# Side-chain preferences of a minibinder against a lipocalin-like protein

The target is a lipocalin-like domain-containing protein from Actinomycetes, and the sequence used may represent a single domain.

Target sequence: MQLGTRWAAGSEPPASVPAALRPGIADAEARSVAGGTLSLQTGVLNLLRGTWTLTWLEGRPIAELDTGWEVSRTASGEVVVRPFED

The starting design, a 91-residue minibinder: SLSERDRQHIYKVVRRAWRVLDALGLNGQTDNDITVVREGPGRFWLRAPYADGGALFFRIDGDDVELYLSADGSADPARFTFLARFNLADR

The two are predicted to dock like this:
Amino acid sequence: MQLGTRWAAGSEPPASVPAALRPGIADAEARSVAGGTLSLQTGVLNLLRGTWTLTWLEGRPIAELDTGWEVSRTASGEVVVRPFED
Amino acid sequence: SLSERDRQHIYKVVRRAWRVLDALGLNGQTDNDITVVREGPGRFWLRAPYADGGALFFRIDGDDVELYLSADGSADPARFTFLARFNLADR
């Protein structure tokens, strides 16, 4: 049983999540809402925001939102926010 | 060192493996680093620390993936327990 650090989208990321990723995490959450089926204007709040999982591969962090967004650091240290598909 | 292409392939494997482990009821929380040994084109072993002192081992051969548990963390295959096999092309 091996899962990375997990937290609900929309909540404060745990302290163990690198600070460098936090702006990208917020960006991915905003993009997930804007591009998804969620509508805050209907009076019915569909908060299927998803769950984040942080995994470390060869010392590099990658945060993945189960709605299809990835936030990671490159070899050069740049933070990348991109969609993914299973 | 891993190329970007290889790293993206390994990310796909890890994403699928987390779903497989969840489906098997094998979940938990850890910040442990996953390490990689490249054996050749498209062939890797991943080691993910798991539980207290153990490790998961992923054998990757292209899209074919085998997942093993090593209860004592040893890399000796004689110590491995087979958990699952999957292919990335299966949806």

The target's site comprises its N-terminal segment (M1 to R6), a largely strand-built surface from T53 to E70, and its C-terminal end (R82 to D86). Each variant makes one swap in the current lead, the best binder design up to that point. All structures and outcomes are computational estimates, and none has been measured.

## The first helix and the loop that follows it

The first variant swaps D to L at position 22, where the aspartate on the binder's first helix forms a salt bridge with target R6. The swap is predicted to be harmless. Leucine only grazes R6, which suggests that this bridge contributes little. The starting design remains the current lead.

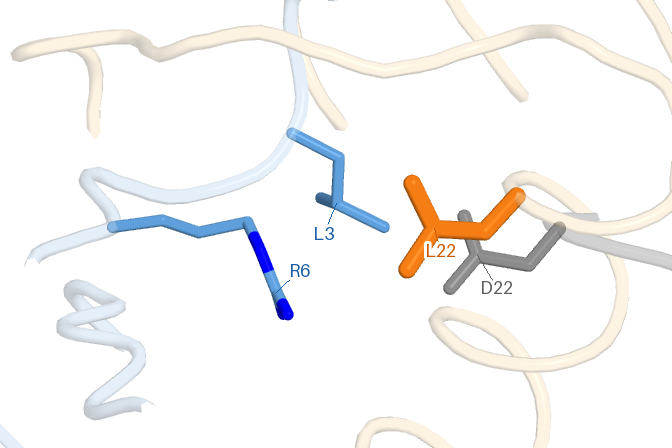
D to L at position 22 beside target L3 and R6, with the old side chain gray, the new one orange and target residues blue. Here and below, any dashes link polar atoms that lie close in one sampled model; the text counts only contacts that most of the models share.

On the same helix, R15 lies against target E64 and F84 and pairs its charge with E64. Swapping R to G at position 15 is computed to be unfavorable. No reliable pose emerges, so the cause is uncertain, though glycine both removes the charge and tends to destabilize helices.

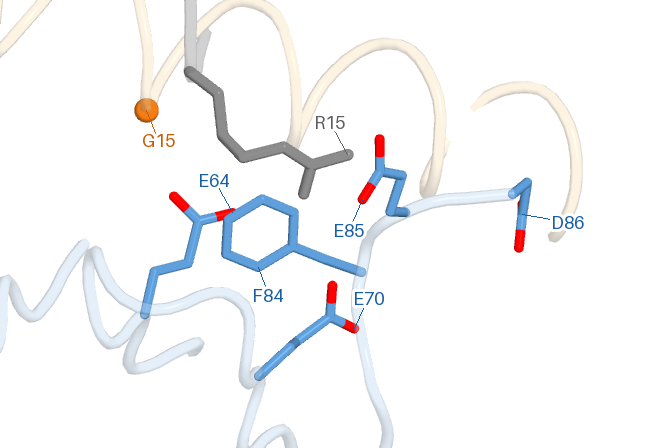
R to G at position 15, with target E64, E70, F84, E85 and D86.

In the following loop, D to H at position 33 replaces a residue that touches target W56 and E58 and hydrogen-bonds to the backbone of E58 and G59. This is expected to enhance affinity. Histidine keeps only the W56 contact, but may relieve repulsion near the acidic E58. Elsewhere, binder E4 gains a salt bridge with target R60, and binder R7 a hydrogen bond to the target's L57 backbone, while binder W18, D22 and D31 lose their respective contacts with target L3, R6 and T5. H33 is carried forward.

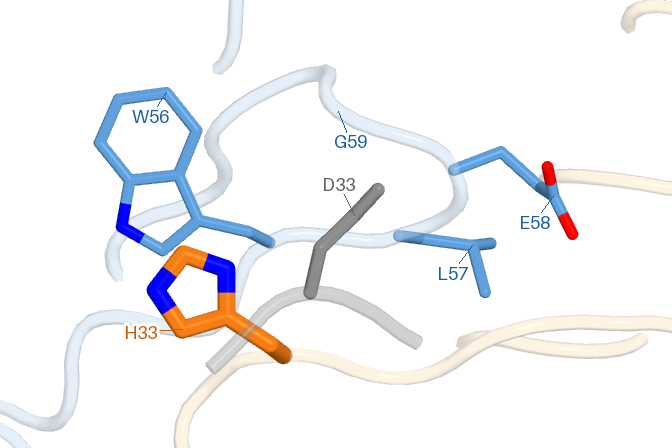
D to H at position 33, with target W56, L57, E58 and G59.

Binder D31 now hydrogen-bonds to target Q2. Swapping D to Y at position 31 gives a predicted loss. Tyrosine merely brushes target T5, and although other binder residues gain contacts with target M1 and L3, the ring is probably too bulky here.

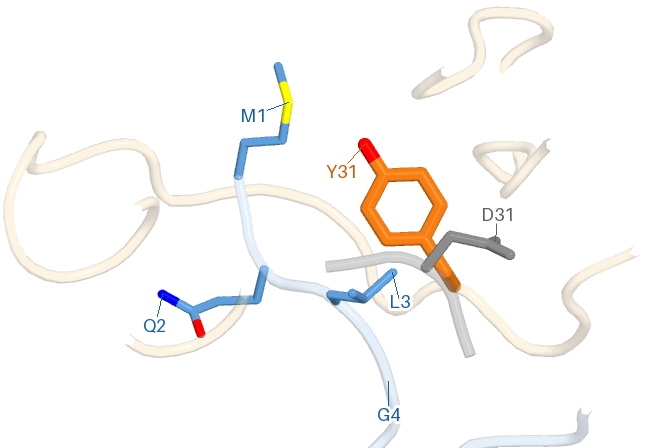
D to Y at position 31, with target M1, Q2, L3 and G4.

Q to L at position 29 alters a loop residue in slight contact with target M1 and L3. The computed effect is neutral, and the current lead stands. Leucine finds no lasting partner, suggesting that this side chain matters little.

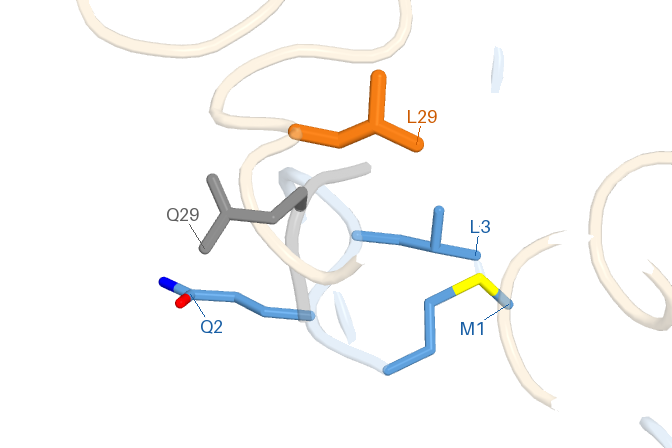
Q to L at position 29, with target M1, Q2 and L3.

## Charged and polar positions across the interface

E to A at position 4 removes the helix glutamate that pairs with target R60. The swap is predicted to be harmful. Alanine makes no persistent target contact, so the missing salt bridge is the likely cost.

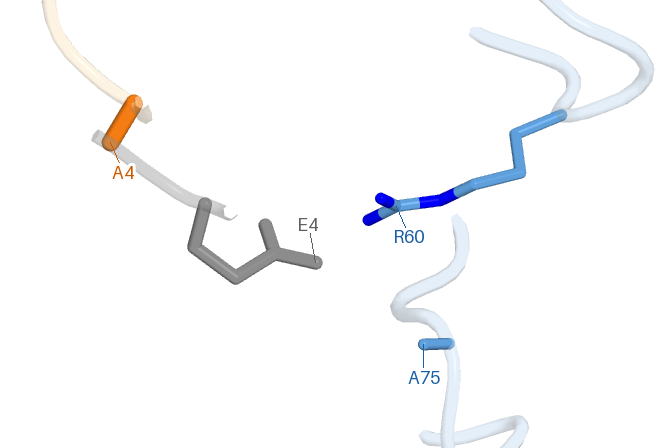
E to A at position 4, with target R60 and A75.

In the current lead, R15 rests on target E64 and F84, forms salt bridges with E64 and E70, and hydrogen-bonds to the E85 backbone. Swapping R to K at position 15 is expected to reduce affinity. Lysine holds on to E64 alone. Positive charge seems insufficient without arginine's broad guanidinium group, which can engage several partners at once.

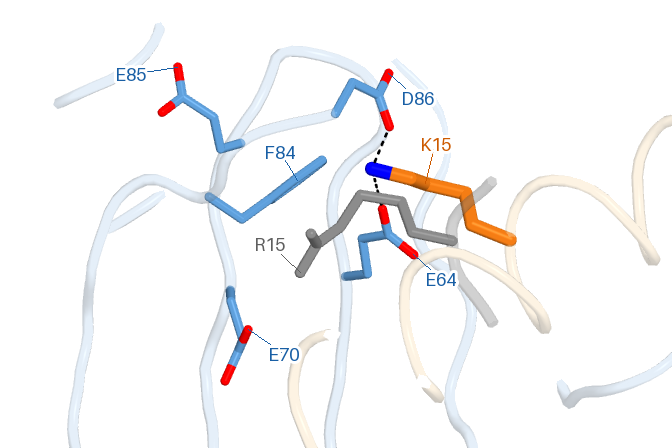
R to K at position 15, with target E64, E70, F84, E85 and D86.

R to K at position 7 replaces an arginine that hydrogen-bonds to the target's L57 backbone and lies against the like-charged R60. The result is computed to be unfavorable, even though binder D22 regains its bridge to target R6. Lysine stays near R60 but loses the hydrogen bond and packing, plausibly leaving the repulsion uncompensated.

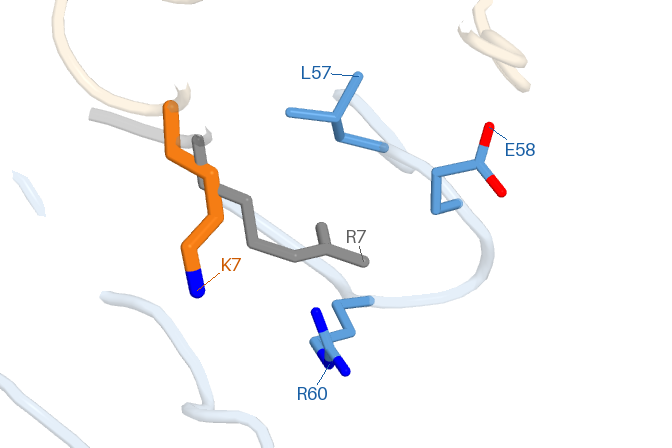
R to K at position 7, with target L57, E58 and R60.

On the binder's first strand, T35 makes glancing contact with target E58. Swapping T to R at position 35 brings a predicted loss. Arginine forms a salt bridge with E58, and other binder residues close around target L3, so the contacts do not explain the result.

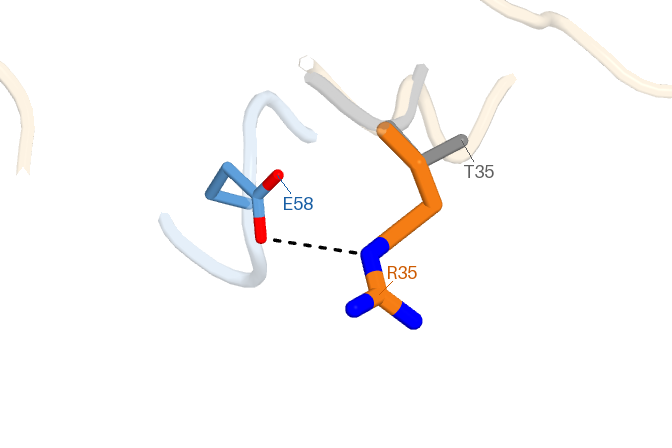
T to R at position 35, with target E58.

T to P at position 30 changes a loop residue that lightly touches target Q2, L3 and G4. It is predicted to be harmful. Proline skims target G4 and T5, while the helix gains contacts with target L3 and T53. Proline's rigidity and missing amide hydrogen may hinder the loop from following the target's backbone.

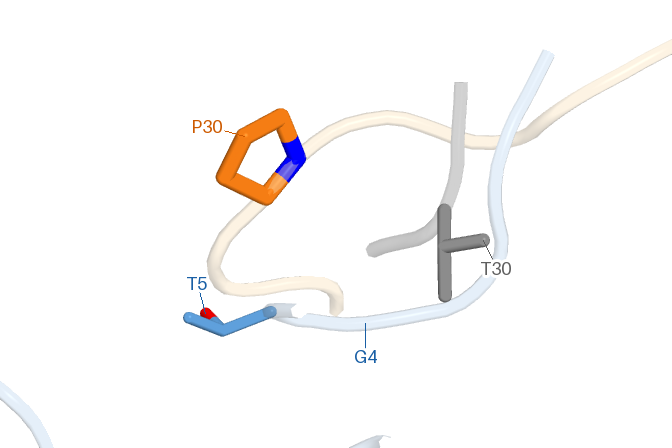
T to P at position 30, with target G4 and T5 and the old binder superimposed on the new pose.

E to H at position 4 again replaces the partner of target R60. The swap is expected to reduce affinity. Like alanine, histidine has no stable contact, supporting the inference that this pose benefits from a negative charge here.

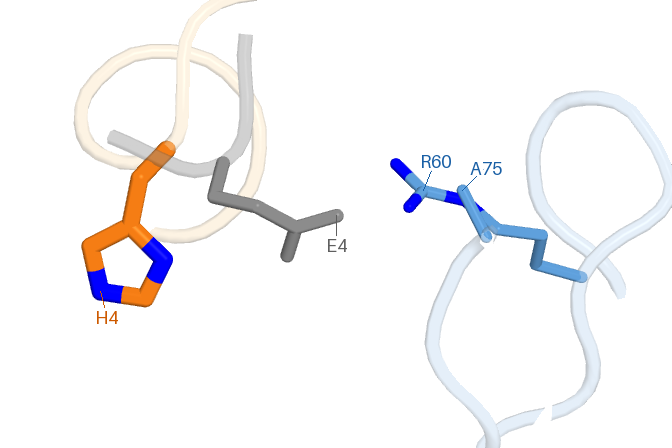
E to H at position 4, with target R60 and A75.

## The middle of the helix and the target's termini

Binder W18 only just reaches target T55 in the current lead. Swapping W to R at position 18 is computed to be favorable. Arginine settles against target L3 and T53 and forms a salt bridge with E64, despite approaching the positive R6. The pose also shifts: binder L2 and R7 meet target L57, and R7 exchanges its backbone hydrogen bond and R60 packing for a bridge to target E70. Binder E4 lets go of R60. A flexible, charged side chain may suit this mixed surface better than a rigid ring, though the rearrangement could share the credit. R18 joins H33 in the current lead.

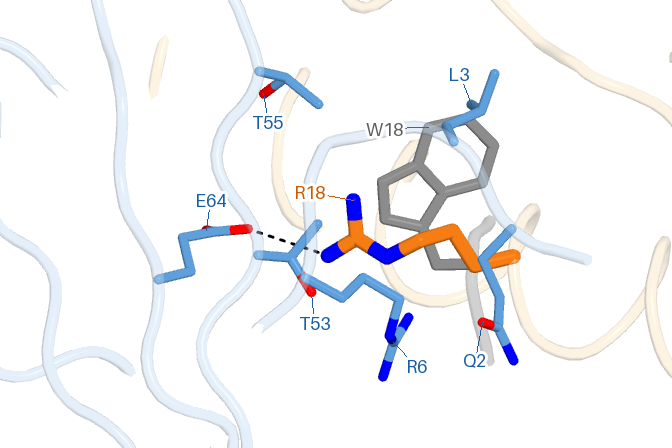
W to R at position 18, with target Q2, L3, R6, T53, T55 and E64.

Binder R15 now contacts target E64 and F84 and bridges to E64 and D86. Swapping R to T at position 15 produces a large predicted loss. The complex cannot be modelled with confidence, but threonine is presumably too short to span these acids, and it lacks a complementary charge.

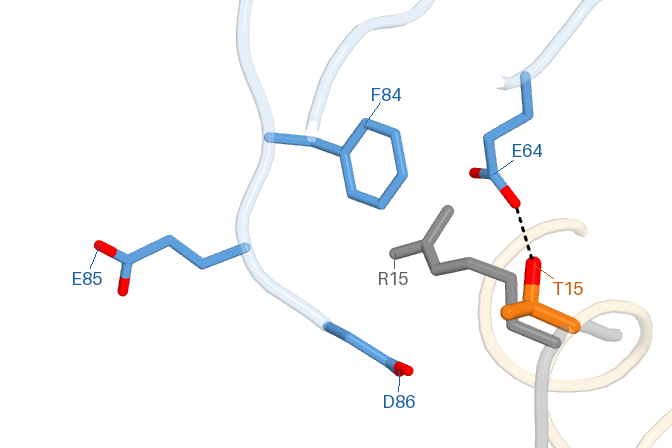
R to T at position 15, with target E64, F84, E85 and D86.

D to A at position 31 replaces an aspartate that no longer has a consistent target partner. The swap is expected to enhance affinity greatly. The backbone of A31 hydrogen-bonds to that of target Q2 and G4, and binder Q29 also pairs with the Q2 backbone. Binder T30 meets Q2 and binder V14 meets target L3, although Y11 loses its packing against target T55 and R18 its bridge to target E64. A small, uncharged side chain probably lets the loop draw close enough for strand-like pairing. A31 is carried forward.

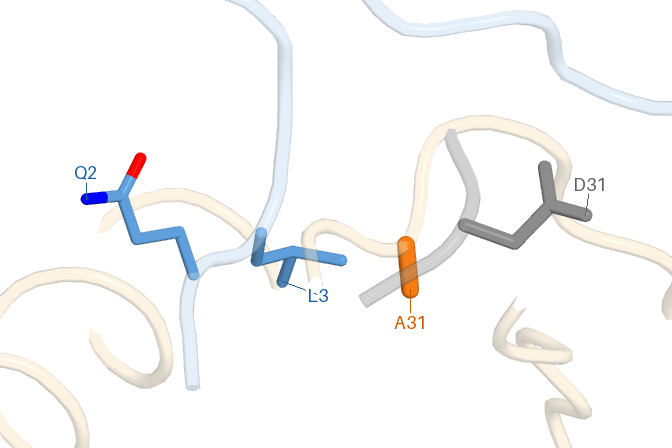
D to A at position 31, with target Q2 and L3.

R to H at position 15 replaces the arginine lying against target E64, F84 and D86 and bridging both acids. It is predicted to be strongly harmful. Histidine touches and hydrogen-bonds to E64 only, and binder R7 loses its bridge to target E70. Shorter and mostly neutral, histidine apparently cannot supply the reach or the charge.

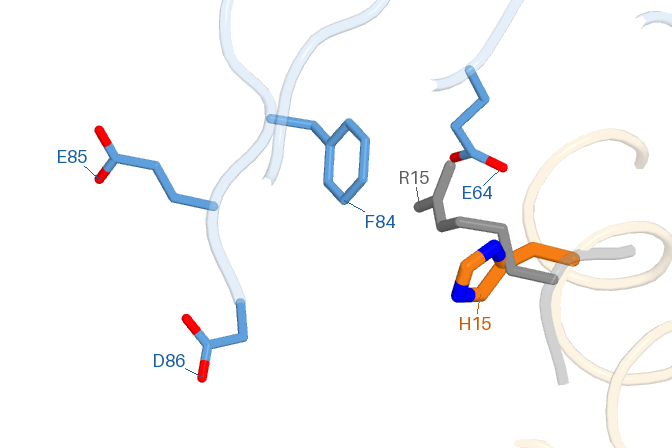
R to H at position 15, with target E64, F84, E85 and D86.

## Small and nonpolar positions in and around the interface

On the binder's first strand, V36 rests against target L57 and hydrogen-bonds to E58 through its own backbone. Swapping V to A at position 36 is predicted to be harmless. Alanine loses the L57 contact but keeps the hydrogen bond, which may be what matters more here. The current lead retains valine.

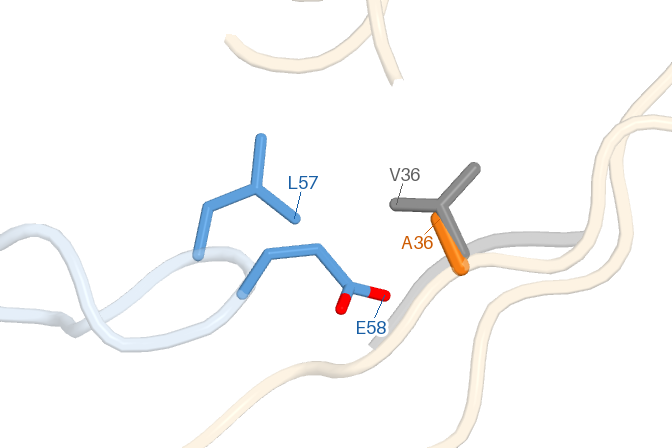
V to A at position 36, with target L57 and E58.

A to I at position 31 changes the residue whose backbone pairs with target Q2 and G4. The swap is computed to be highly unfavorable. The pairing disappears, the pose shifts, and binder V14 and R18 lose contacts with target L3. Together with the tyrosine variant, this suggests that removing aspartate's charge is not enough and that the side chain must also be small.

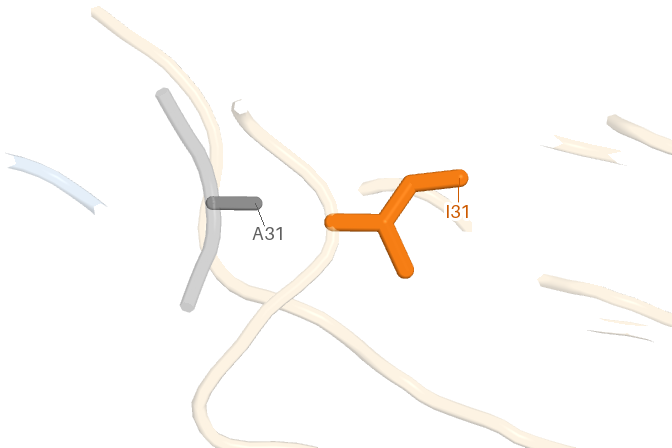
A to I at position 31, with the old binder superimposed on the new pose.

G to S at position 54 alters a residue on the binder's third strand that has no regular contact with the target. Predicted affinity is essentially unchanged, and glycine stays. Serine also makes no lasting contact, and the contacts gained and lost elsewhere appear to balance.

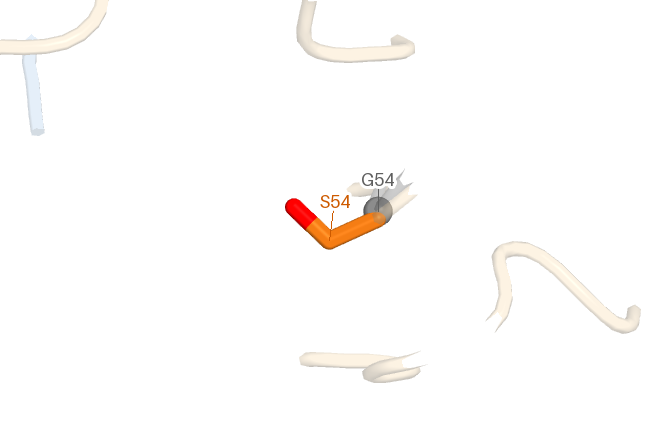
G to S at position 54 of the binder.

V to L at position 14 enlarges a helix side chain that sits against target L3. The swap is computed to be neutral and is not carried forward. Leucine keeps the same contact, suggesting that either aliphatic residue can serve.

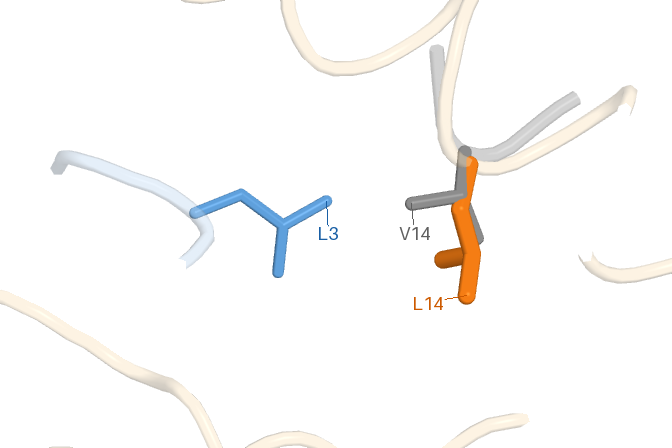
V to L at position 14, with target L3.

## The assembled interface

The best design overall combines R18, A31 and H33. It shows a large predicted gain over the start, and its interface is modelled with confidence.

Final sequence: SLSERDRQHIYKVVRRARRVLDALGLNGQTANHITVVREGPGRFWLRAPYADGGALFFRIDGDDVELYLSADGSADPARFTFLARFNLADR

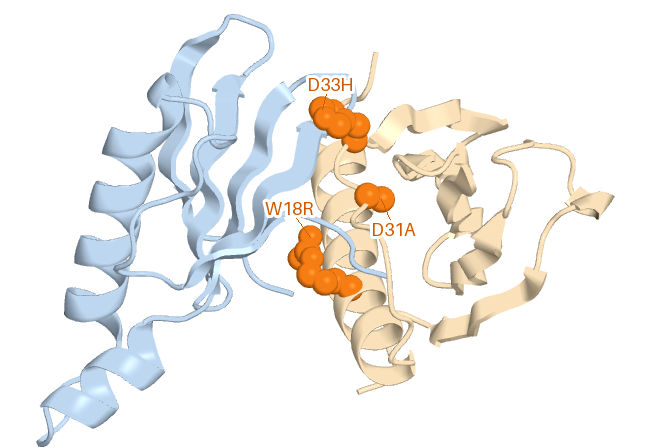
The final complex, with the target pale blue, the binder pale orange and side chains that differ from the start as orange spheres.

The predictions favor a binder that combines backbone pairing with a positively charged helix face. In the final model, binder Q29 and A31 pair with the target's N-terminal backbone, while binder N32 and I34 pair with the stretch from W56 to E58. Binder Y11 covers target L57, I62 and E64, and binder V14, L21 and F58 surround target L3, although of these packing residues only V14 is varied.

The clearest preferences are for arginine at position 15, reaching target E64 and D86, and for a small residue, alanine, at position 31. Arginine is also favored over tryptophan at 18 and histidine over aspartate at 33. Glutamate at 4 and arginine at 7 are preferred in the earlier pose, the only one in which they are tested. Positions 14, 22, 29, 36 and 54 tolerate the swaps tried. The predictions argue against replacing R15, even with lysine, and against bulk at 31, proline at 30 or arginine at 35.